The target is a bacterial stress-response A/B barrel domain-containing protein.

Target sequence: MLETGPVGKVRNACKRCKIGLEMLVHIVCWKYTPETTPAQREEHIARLRVLPNIIPNIVSFEVGADVLHLERSFDTGLVVKYPDRADLDLYTDHPEHQKVAALGKEIADKVVSVDFFV

Starting minibinder sequence: GRNIREVDSFEAERMEEAIERALALVAGDEVEIERTPYQVNIASNRGRRVVIAIYEADGKYAVIIYADN

In silico complex, binder last:
Amino acid sequence: MLETGPVGKVRNACKRCKIGLEMLVHIVCWKYTPETTPAQREEHIARLRVLPNIIPNIVSFEVGADVLHLERSFDTGLVVKYPDRADLDLYTDHPEHQKVAALGKEIADKVVSVDFFV
Amino acid sequence: GRNIREVDSFEAERMEEAIERALALVAGDEVEIERTPYQVNIASNRGRRVVIAIYEADGKYAVIIYADN
């Protein structure tokens, strides 16, 4: 008698199993103008903090206010990780990101960034 | 579409009020709530995806509502 057992279920590997080779890190720092109010800073940070709930395929997302207040310190920092360049481009082009990026440009004297693979 | 955009906003005097009013907007949905010392984010998926951000500014609680239109 031939027994045809079912093929064992193959669970889909999580996306992270393939990401372990390389990820794209996106870092941005803002230095606000002297005229920028505490409420404007809070809005800027809050609109950044919600983006992971809106924009897909973000591996990790950290944003916060500087705590050291050194001469070379900026005021707000962002560190984001993506699986690849295409996901960074998706984030960059998202209308809600563009909106908060425009706010950051309006209220900051300086914005710097670096993007690199790990 | 799946273009989630800001569609509304309001202010509340207390965090508990802000959360209660935000949850009323997604009543009946399963929600994911992320709460940190700085911000509460609420996400639901009920035909349209709704995301709500709550944060403190100027002694009040700002609420921003994002939805797929």

All structures here are models, and every effect on binding comes from a computed interface score rather than a measurement.

## Mutant 1: positions 4, 39 and 57

Swapping Ile4Phe, Gln39Ser and Ala57Arg into the starting design gives a better predicted binder. The pose shifts, and binder loop residue Phe4 adds a backbone-to-backbone hydrogen bond to the existing packing on target Ile54. Ser39 stays against target Ala46 but gives up the glutamine's hydrogen bond there and its contact with target Arg49. Arg57 rests on target Glu43, where the alanine met target Ala39.

Elsewhere, binder Asn3 gains a hydrogen bond to target His94, and binder Glu34 a salt bridge to target Arg49, while binder Glu6 loses its bridge to target Arg47. No single swap can take the credit, and all three carry forward as the running best.

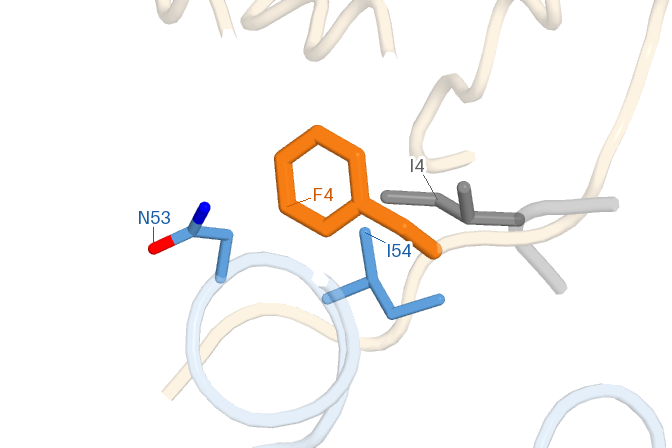
Ile4Phe, with the old side chain in gray, the new one in orange, and target Asn53 and Ile54 in blue. Each close-up shows one of several predicted models, with close polar atoms joined by dashes; only those that persist from model to model count as bonds in the text.

## Mutant 2: positions 6, 38 and 57

Glu6Ser, Tyr38Ala and Arg57Lys together are predicted to impair binding severely. Ser6 replaces a salt bridge to target Lys99 with hydrogen bonds to that residue and target Glu96. Ala38 still touches target Glu42 but no longer reaches Ile45. Lys57 pairs with target Glu43, though it also sits near the like charge of target Arg47, and binder Glu34 loses its salt bridge. The new polar contacts apparently do not cover the losses, and the swaps are dropped.

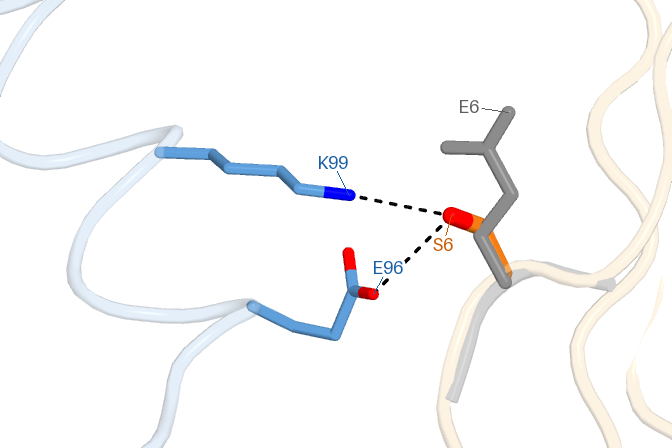
Glu6Ser beside target Glu96 and Lys99.

## Mutant 3: positions 34, 51 and 55

With Glu34His, Val51Ser and Tyr55Arg, the design is far inferior to the running best by the score. It cannot be placed reliably on the target, so only the old contacts offer clues. Binder Glu34 pairs with target Arg49, Val51 covers target Asn53 and Ile54, and Tyr55 lies across target Glu43, Ala46 and Arg47. Disturbing all these sites at once probably removes too much support.

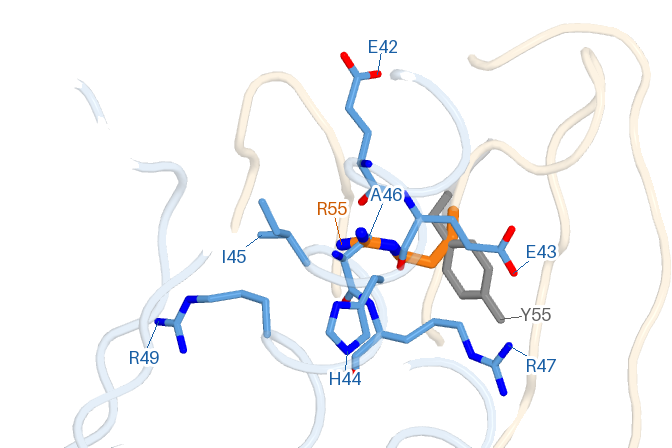
Tyr55Arg, laid onto the earlier design's pose, near target Glu43, Ala46 and Arg47.

## Mutant 4: position 38

Tyr38Arg alone makes a much poorer predicted binder. The loop tyrosine leans on Glu42 and Ile45 in a target helix. Arginine forms a salt bridge with that glutamate but leaves the isoleucine, while binder Glu34 and Ser39 lose their hold on target Arg49 and Ala46, respectively. A new charge pair seems a poor exchange for nonpolar packing and the contacts around it.

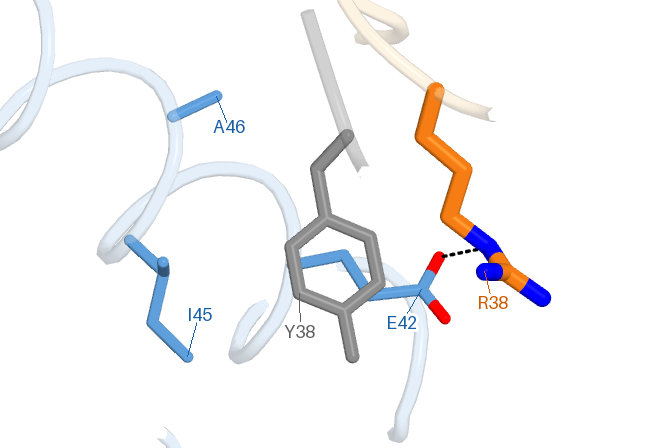
Tyr38Arg with target Glu42, Ile45 and Ala46.

## Mutant 5: position 56

Glu56Gly, in the binder's fourth strand, is predicted to improve binding. Both glutamate and glycine only graze target Glu43, so the contacts do not explain the gain. Removing a negative charge near an acidic part of the target may help, but that is conjecture. The swap joins the running best.

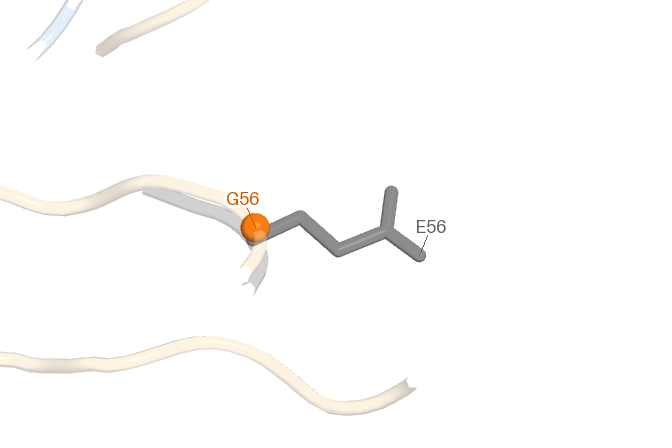
Glu56Gly, with no target residue close enough to be drawn.

## Mutant 6: positions 3, 34 and 51

The combination of Asn3Phe, Glu34Arg and Val51Ile is predicted to be highly damaging. Phe3 rests against target His94 without the asparagine's hydrogen bond or its contact with target Pro56, and binder Arg5 also lets go of the histidine. Arg34 has no lasting partner, as might be expected when a positive charge replaces the acid facing target Arg49. Ile51 keeps target Ile54 but loses Asn53. The share due to each swap is unknown.

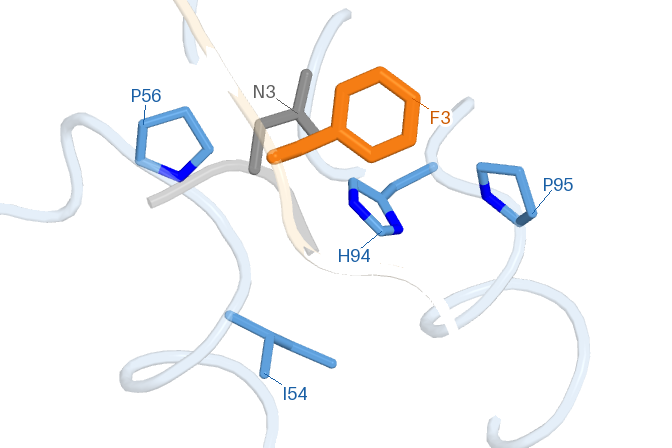
Asn3Phe among target Ile54, Pro56, His94 and Pro95.

## Mutant 7: position 34

Glu34Asp is far inferior to the running best by the score. The charge is unchanged, but the salt bridge to target Arg49 disappears. Binder Thr36 comes off the same arginine, and binder Asn41 comes off target Val50. Aspartate is one methylene shorter than glutamate, which suggests that this strand position needs reach as well as negative charge.

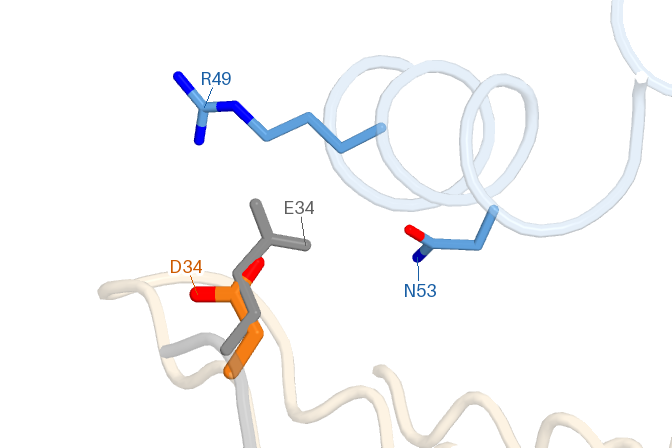
Glu34Asp near target Arg49 and Asn53.

## Mutant 8: positions 4, 36 and 41

Phe4Arg, Thr36Trp and Asn41Met yield a poorer predicted binder. Locally, little is lost. Arg4 keeps the backbone bond and packing with target Ile54 and adds a hydrogen bond to the backbone of target Asn53. Trp36 stays on target Arg49, and Met41 extends from target Val50 to Asn53. The cost may lie elsewhere, since binder Arg5 parts from target His94 and binder Tyr38 from target Ile45.

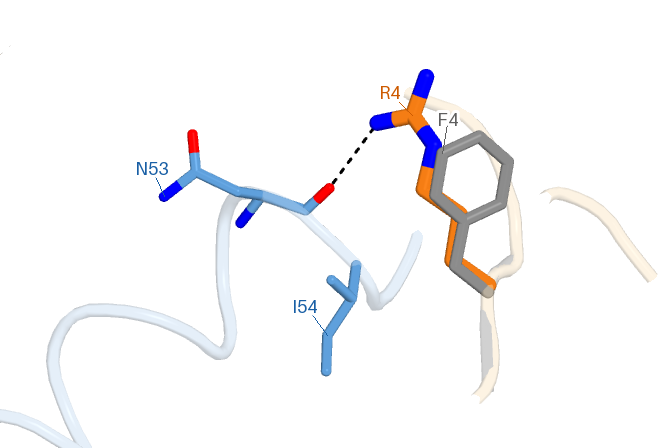
Phe4Arg alongside target Asn53 and Ile54.

## Mutant 9: position 6

Glu6Tyr is predicted to impair binding greatly. The glutamate, in the binder's first strand, makes a backbone hydrogen bond with target Glu96 and a salt bridge with target Lys99. With tyrosine, the binder adopts a different pose, and the new residue lies against target Pro56, Asn57 and Leu90. A bulky ring may fit badly at the original, charged site.

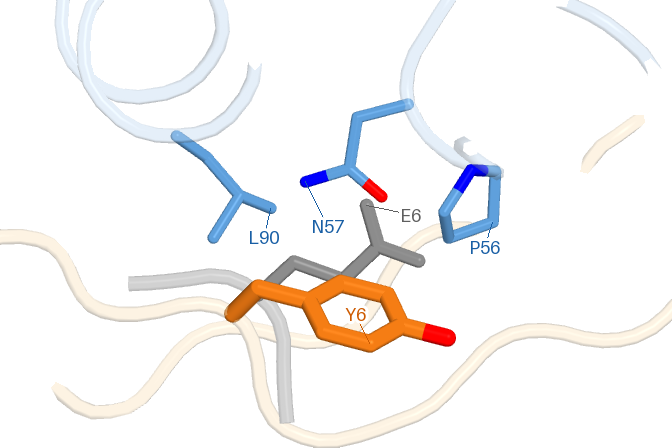
Glu6Tyr, with the old binder laid onto the new pose, beside target Pro56, Asn57 and Leu90.

## Mutant 10: position 6

Glu6Gln is predicted to be tolerated, scoring about level with the running best. Glutamine has nearly the shape of glutamate and preserves the backbone hydrogen bond to target Glu96. Being neutral, it loses both the attraction to target Lys99 and the repulsion from target Glu96, and these changes may roughly cancel. The running best keeps Glu6.

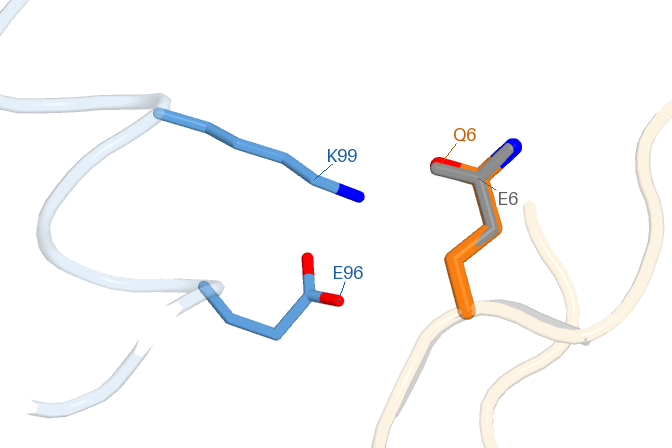
Glu6Gln with target Glu96 and Lys99.

## Mutant 11: positions 4, 38 and 41

The mutant carrying Phe4Ile, Tyr38Glu and Asn41Ile is inferior by the score. Glu38 keeps the packing on target Glu42 and Ile45, adds Ala46, and forms a salt bridge with target Arg49. Ile41 touches target Asn53 as well as Val50. Near the binder's N-terminus, however, Ile4 makes its backbone hydrogen bond to target His94 instead of Ile54, and binder Asn3 and Arg5 lose their bonds to that histidine. This rearrangement may outweigh the gains.

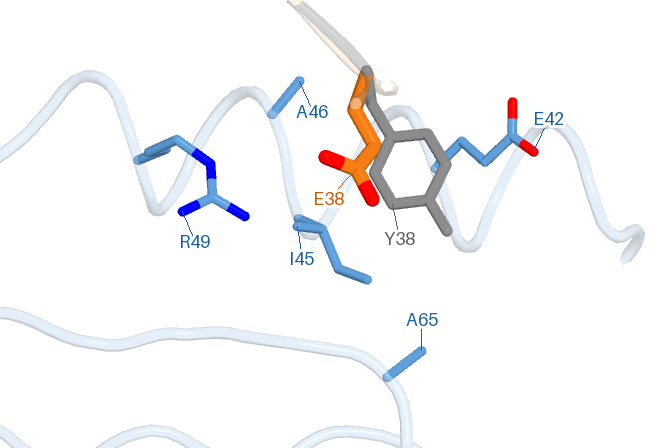
Tyr38Glu near target Glu42, Ile45, Ala46 and Arg49.

## Mutant 12: position 38

Tyr38Lys is predicted to be very damaging. Like arginine here, lysine pairs with target Glu42 and abandons target Ile45, and binder Ser39 again leaves target Ala46. Binder Arg5 also separates from target His94. The agreement between the two basic residues suggests that covering the target isoleucine matters more than matching the nearby acid.

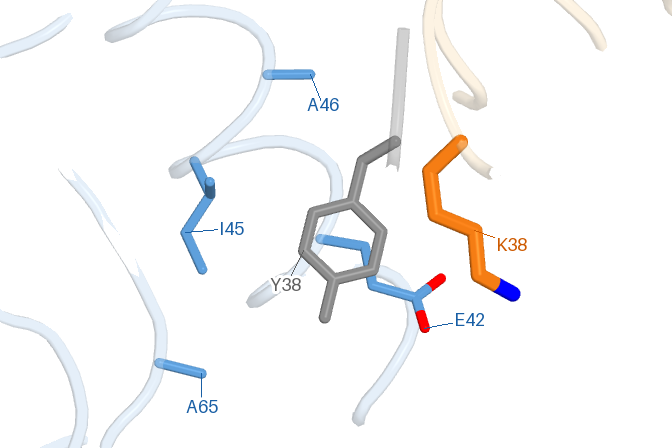
Tyr38Lys beside target Glu42, Ile45, Ala46 and Ala65.

## Mutant 13: positions 2, 55 and 57

Arg2Leu, Tyr55Ala and Arg57Pro produce a far poorer predicted binder, with no dependable model of the complex. A leucine side chain cannot replace the hydrogen bond from binder Arg2 to the backbone of target Asn53. Ala55 lacks the ring that covers the target helix. Pro57 replaces a residue resting on target Glu43 and, having no backbone NH, may disrupt its strand. Any of these could contribute.

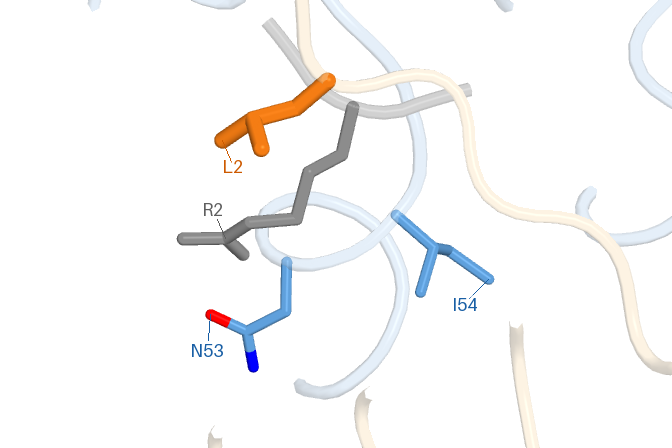
Arg2Leu next to target Asn53 and Ile54.

## Mutant 14: position 38

Tyr38Trp is predicted to impair binding, though less than the basic residues do. The larger ring retains target Glu42 and Ile45 and also reaches Ala46. Meanwhile, binder Arg5 loses target His94 and binder Asn41 loses target Val50. Keeping the isoleucine covered may limit the harm, while the extra bulk perhaps unsettles other parts of the interface.

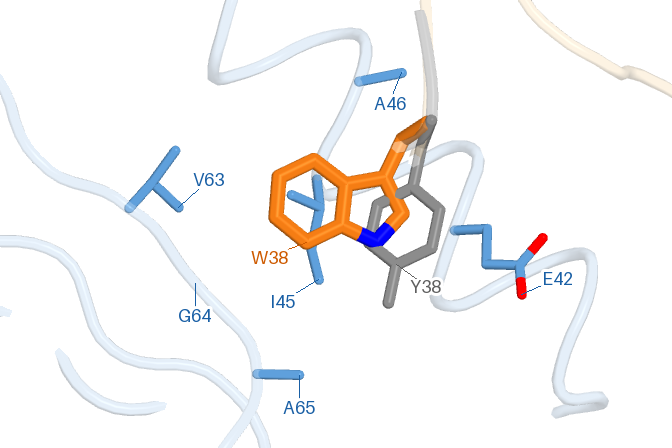
Tyr38Trp with target Glu42, Ile45, Ala46 and the stretch from Val63 to Ala65.

## Mutant 15: position 55

By the score, Tyr55Glu is greatly inferior to the running best. This swap alone leaves the binder without a trustworthy placement. Tyrosine offers a broad, flat surface to target Glu43, Ala46 and Arg47. Glutamate probably cannot reproduce that packing, and it would bring a negative charge close to target Glu43, even with a target arginine nearby.

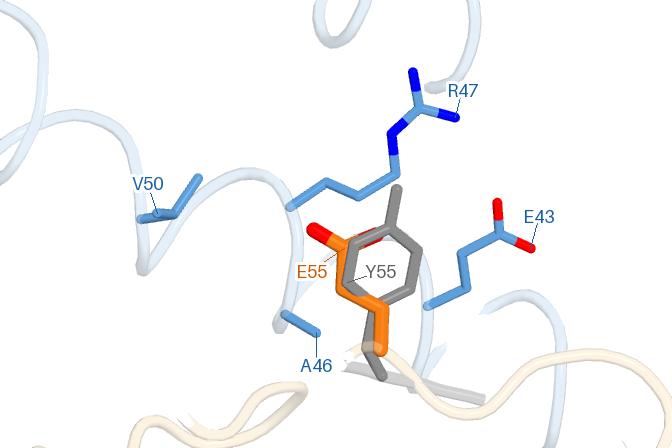
Tyr55Glu, laid onto the earlier design's pose, with target Glu43, Ala46, Arg47 and Val50.

## Mutant 16: positions 2, 4 and 55

Together, Arg2Gln, Phe4Ile and Tyr55Trp are predicted to be damaging. Trp55 covers the same target residues as tyrosine, and binder Arg57 gains a salt bridge to target Glu43 while nearing the positive target Arg47. The losses cluster at the binder's N-terminus. Gln2 no longer bonds to target Asn53, Ile4 lacks the backbone bond to target Ile54, and binder Asn3 and Arg5 release target His94. These seem the likelier cause, although the tryptophan is not tested alone.

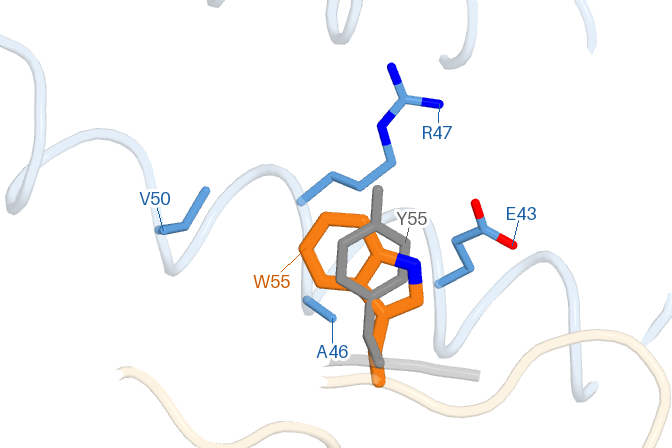
Tyr55Trp beside target Glu43, Ala46, Arg47 and Val50.

## Mutant 17: positions 5, 34 and 51

Introducing Arg5Trp, Glu34Gln and Val51His gives a poorer predicted binder. Trp5 settles on target Glu96, giving up the arginine's hydrogen bond to target His94 and its packing there and on Pro95. Neutral Gln34 loses the salt bridge to target Arg49 and merely brushes target Asn53. His51 keeps the valine's partners, target Asn53 and Ile54. A new backbone bond from binder Phe4 to target His94 apparently does not make up the difference.

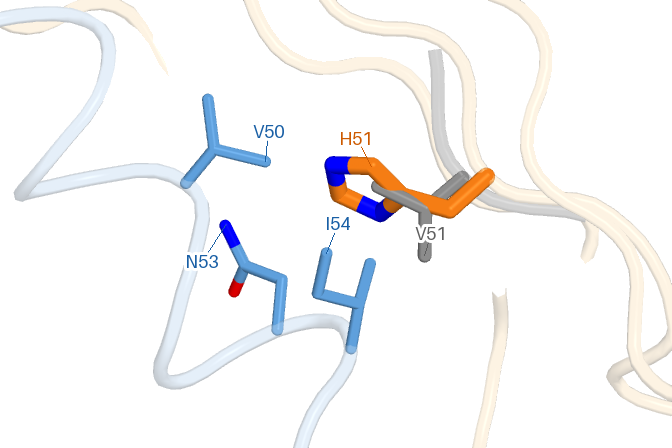
Val51His near target Val50, Asn53 and Ile54.

## Mutant 18: position 41

Asn41Ile is predicted to leave binding about unchanged. Isoleucine keeps the contact with target Val50 and adds target Asn53, but binder Val51 loses that same asparagine and binder Ser39 leaves target Ala46. Packing appears to be redistributed with no net gain, and the swap is not carried forward.

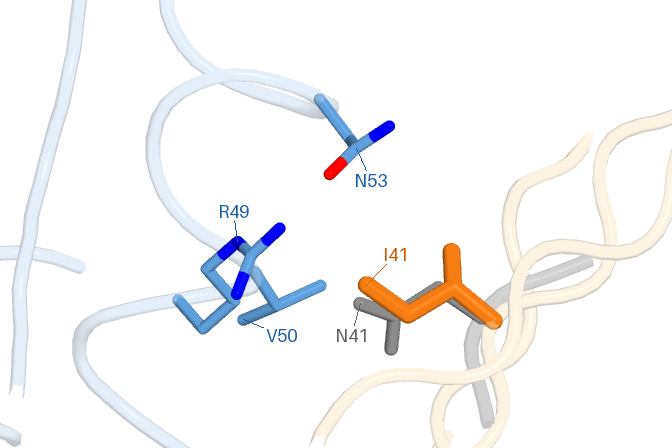
Asn41Ile with target Arg49, Val50 and Asn53.

## The overall best design

Mutant 5 is the overall best, carrying Ile4Phe, Gln39Ser, Glu56Gly and Ala57Arg. It is a far better predicted binder than the starting design, and its interface is modelled with confidence.

Final sequence: GRNFREVDSFEAERMEEAIERALALVAGDEVEIERTPYSVNIASNRGRRVVIAIYGRDGKYAVIIYADN

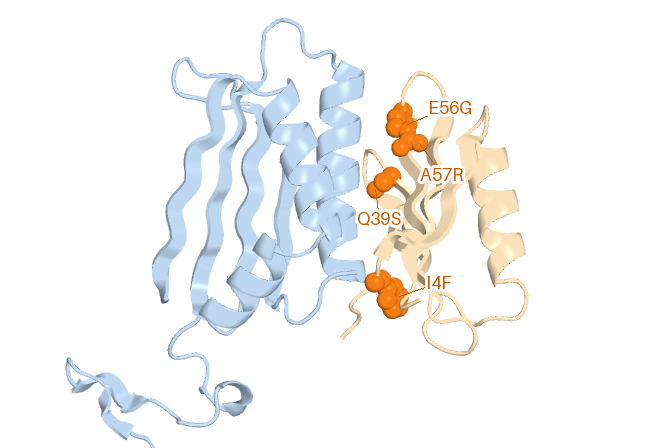
The whole final complex, with the target in pale blue, the binder in pale orange, and side chains that differ from the start as orange spheres.

## What this target wants

The predictions favor a binder that lays its strands across the target's helical surface from Glu42 to Ile54. Single swaps give the clearest support to three binder residues: Tyr55, whose ring covers target Glu43, Ala46 and Arg47; Tyr38, which covers target Glu42 and Ile45; and Glu34, an acid long enough to reach target Arg49. Binder Val51, Ala53 and Tyr66 add packing around target Val50 and Ile54, though none is tested alone. Binder position 41 accepts asparagine or isoleucine, and glycine is favored over glutamate at 56.

The models also favor a hydrogen-bonded binder N-terminus, with Arg2 and Phe4 bonding to the backbone of target Asn53 and Ile54, and Asn3 and Arg5 to target His94. At binder position 6, either glutamate or glutamine serves. Phe4, Ser39 and Arg57 are predicted to be advantageous as a group.

In the binder, the predictions argue against a basic residue or a larger ring at 38, a shorter acid at 34, glutamate in place of the ring at 55, and tyrosine at 6. They also discourage adding a salt bridge or extra packing at the expense of existing contacts with target Ile45, Arg49 or His94.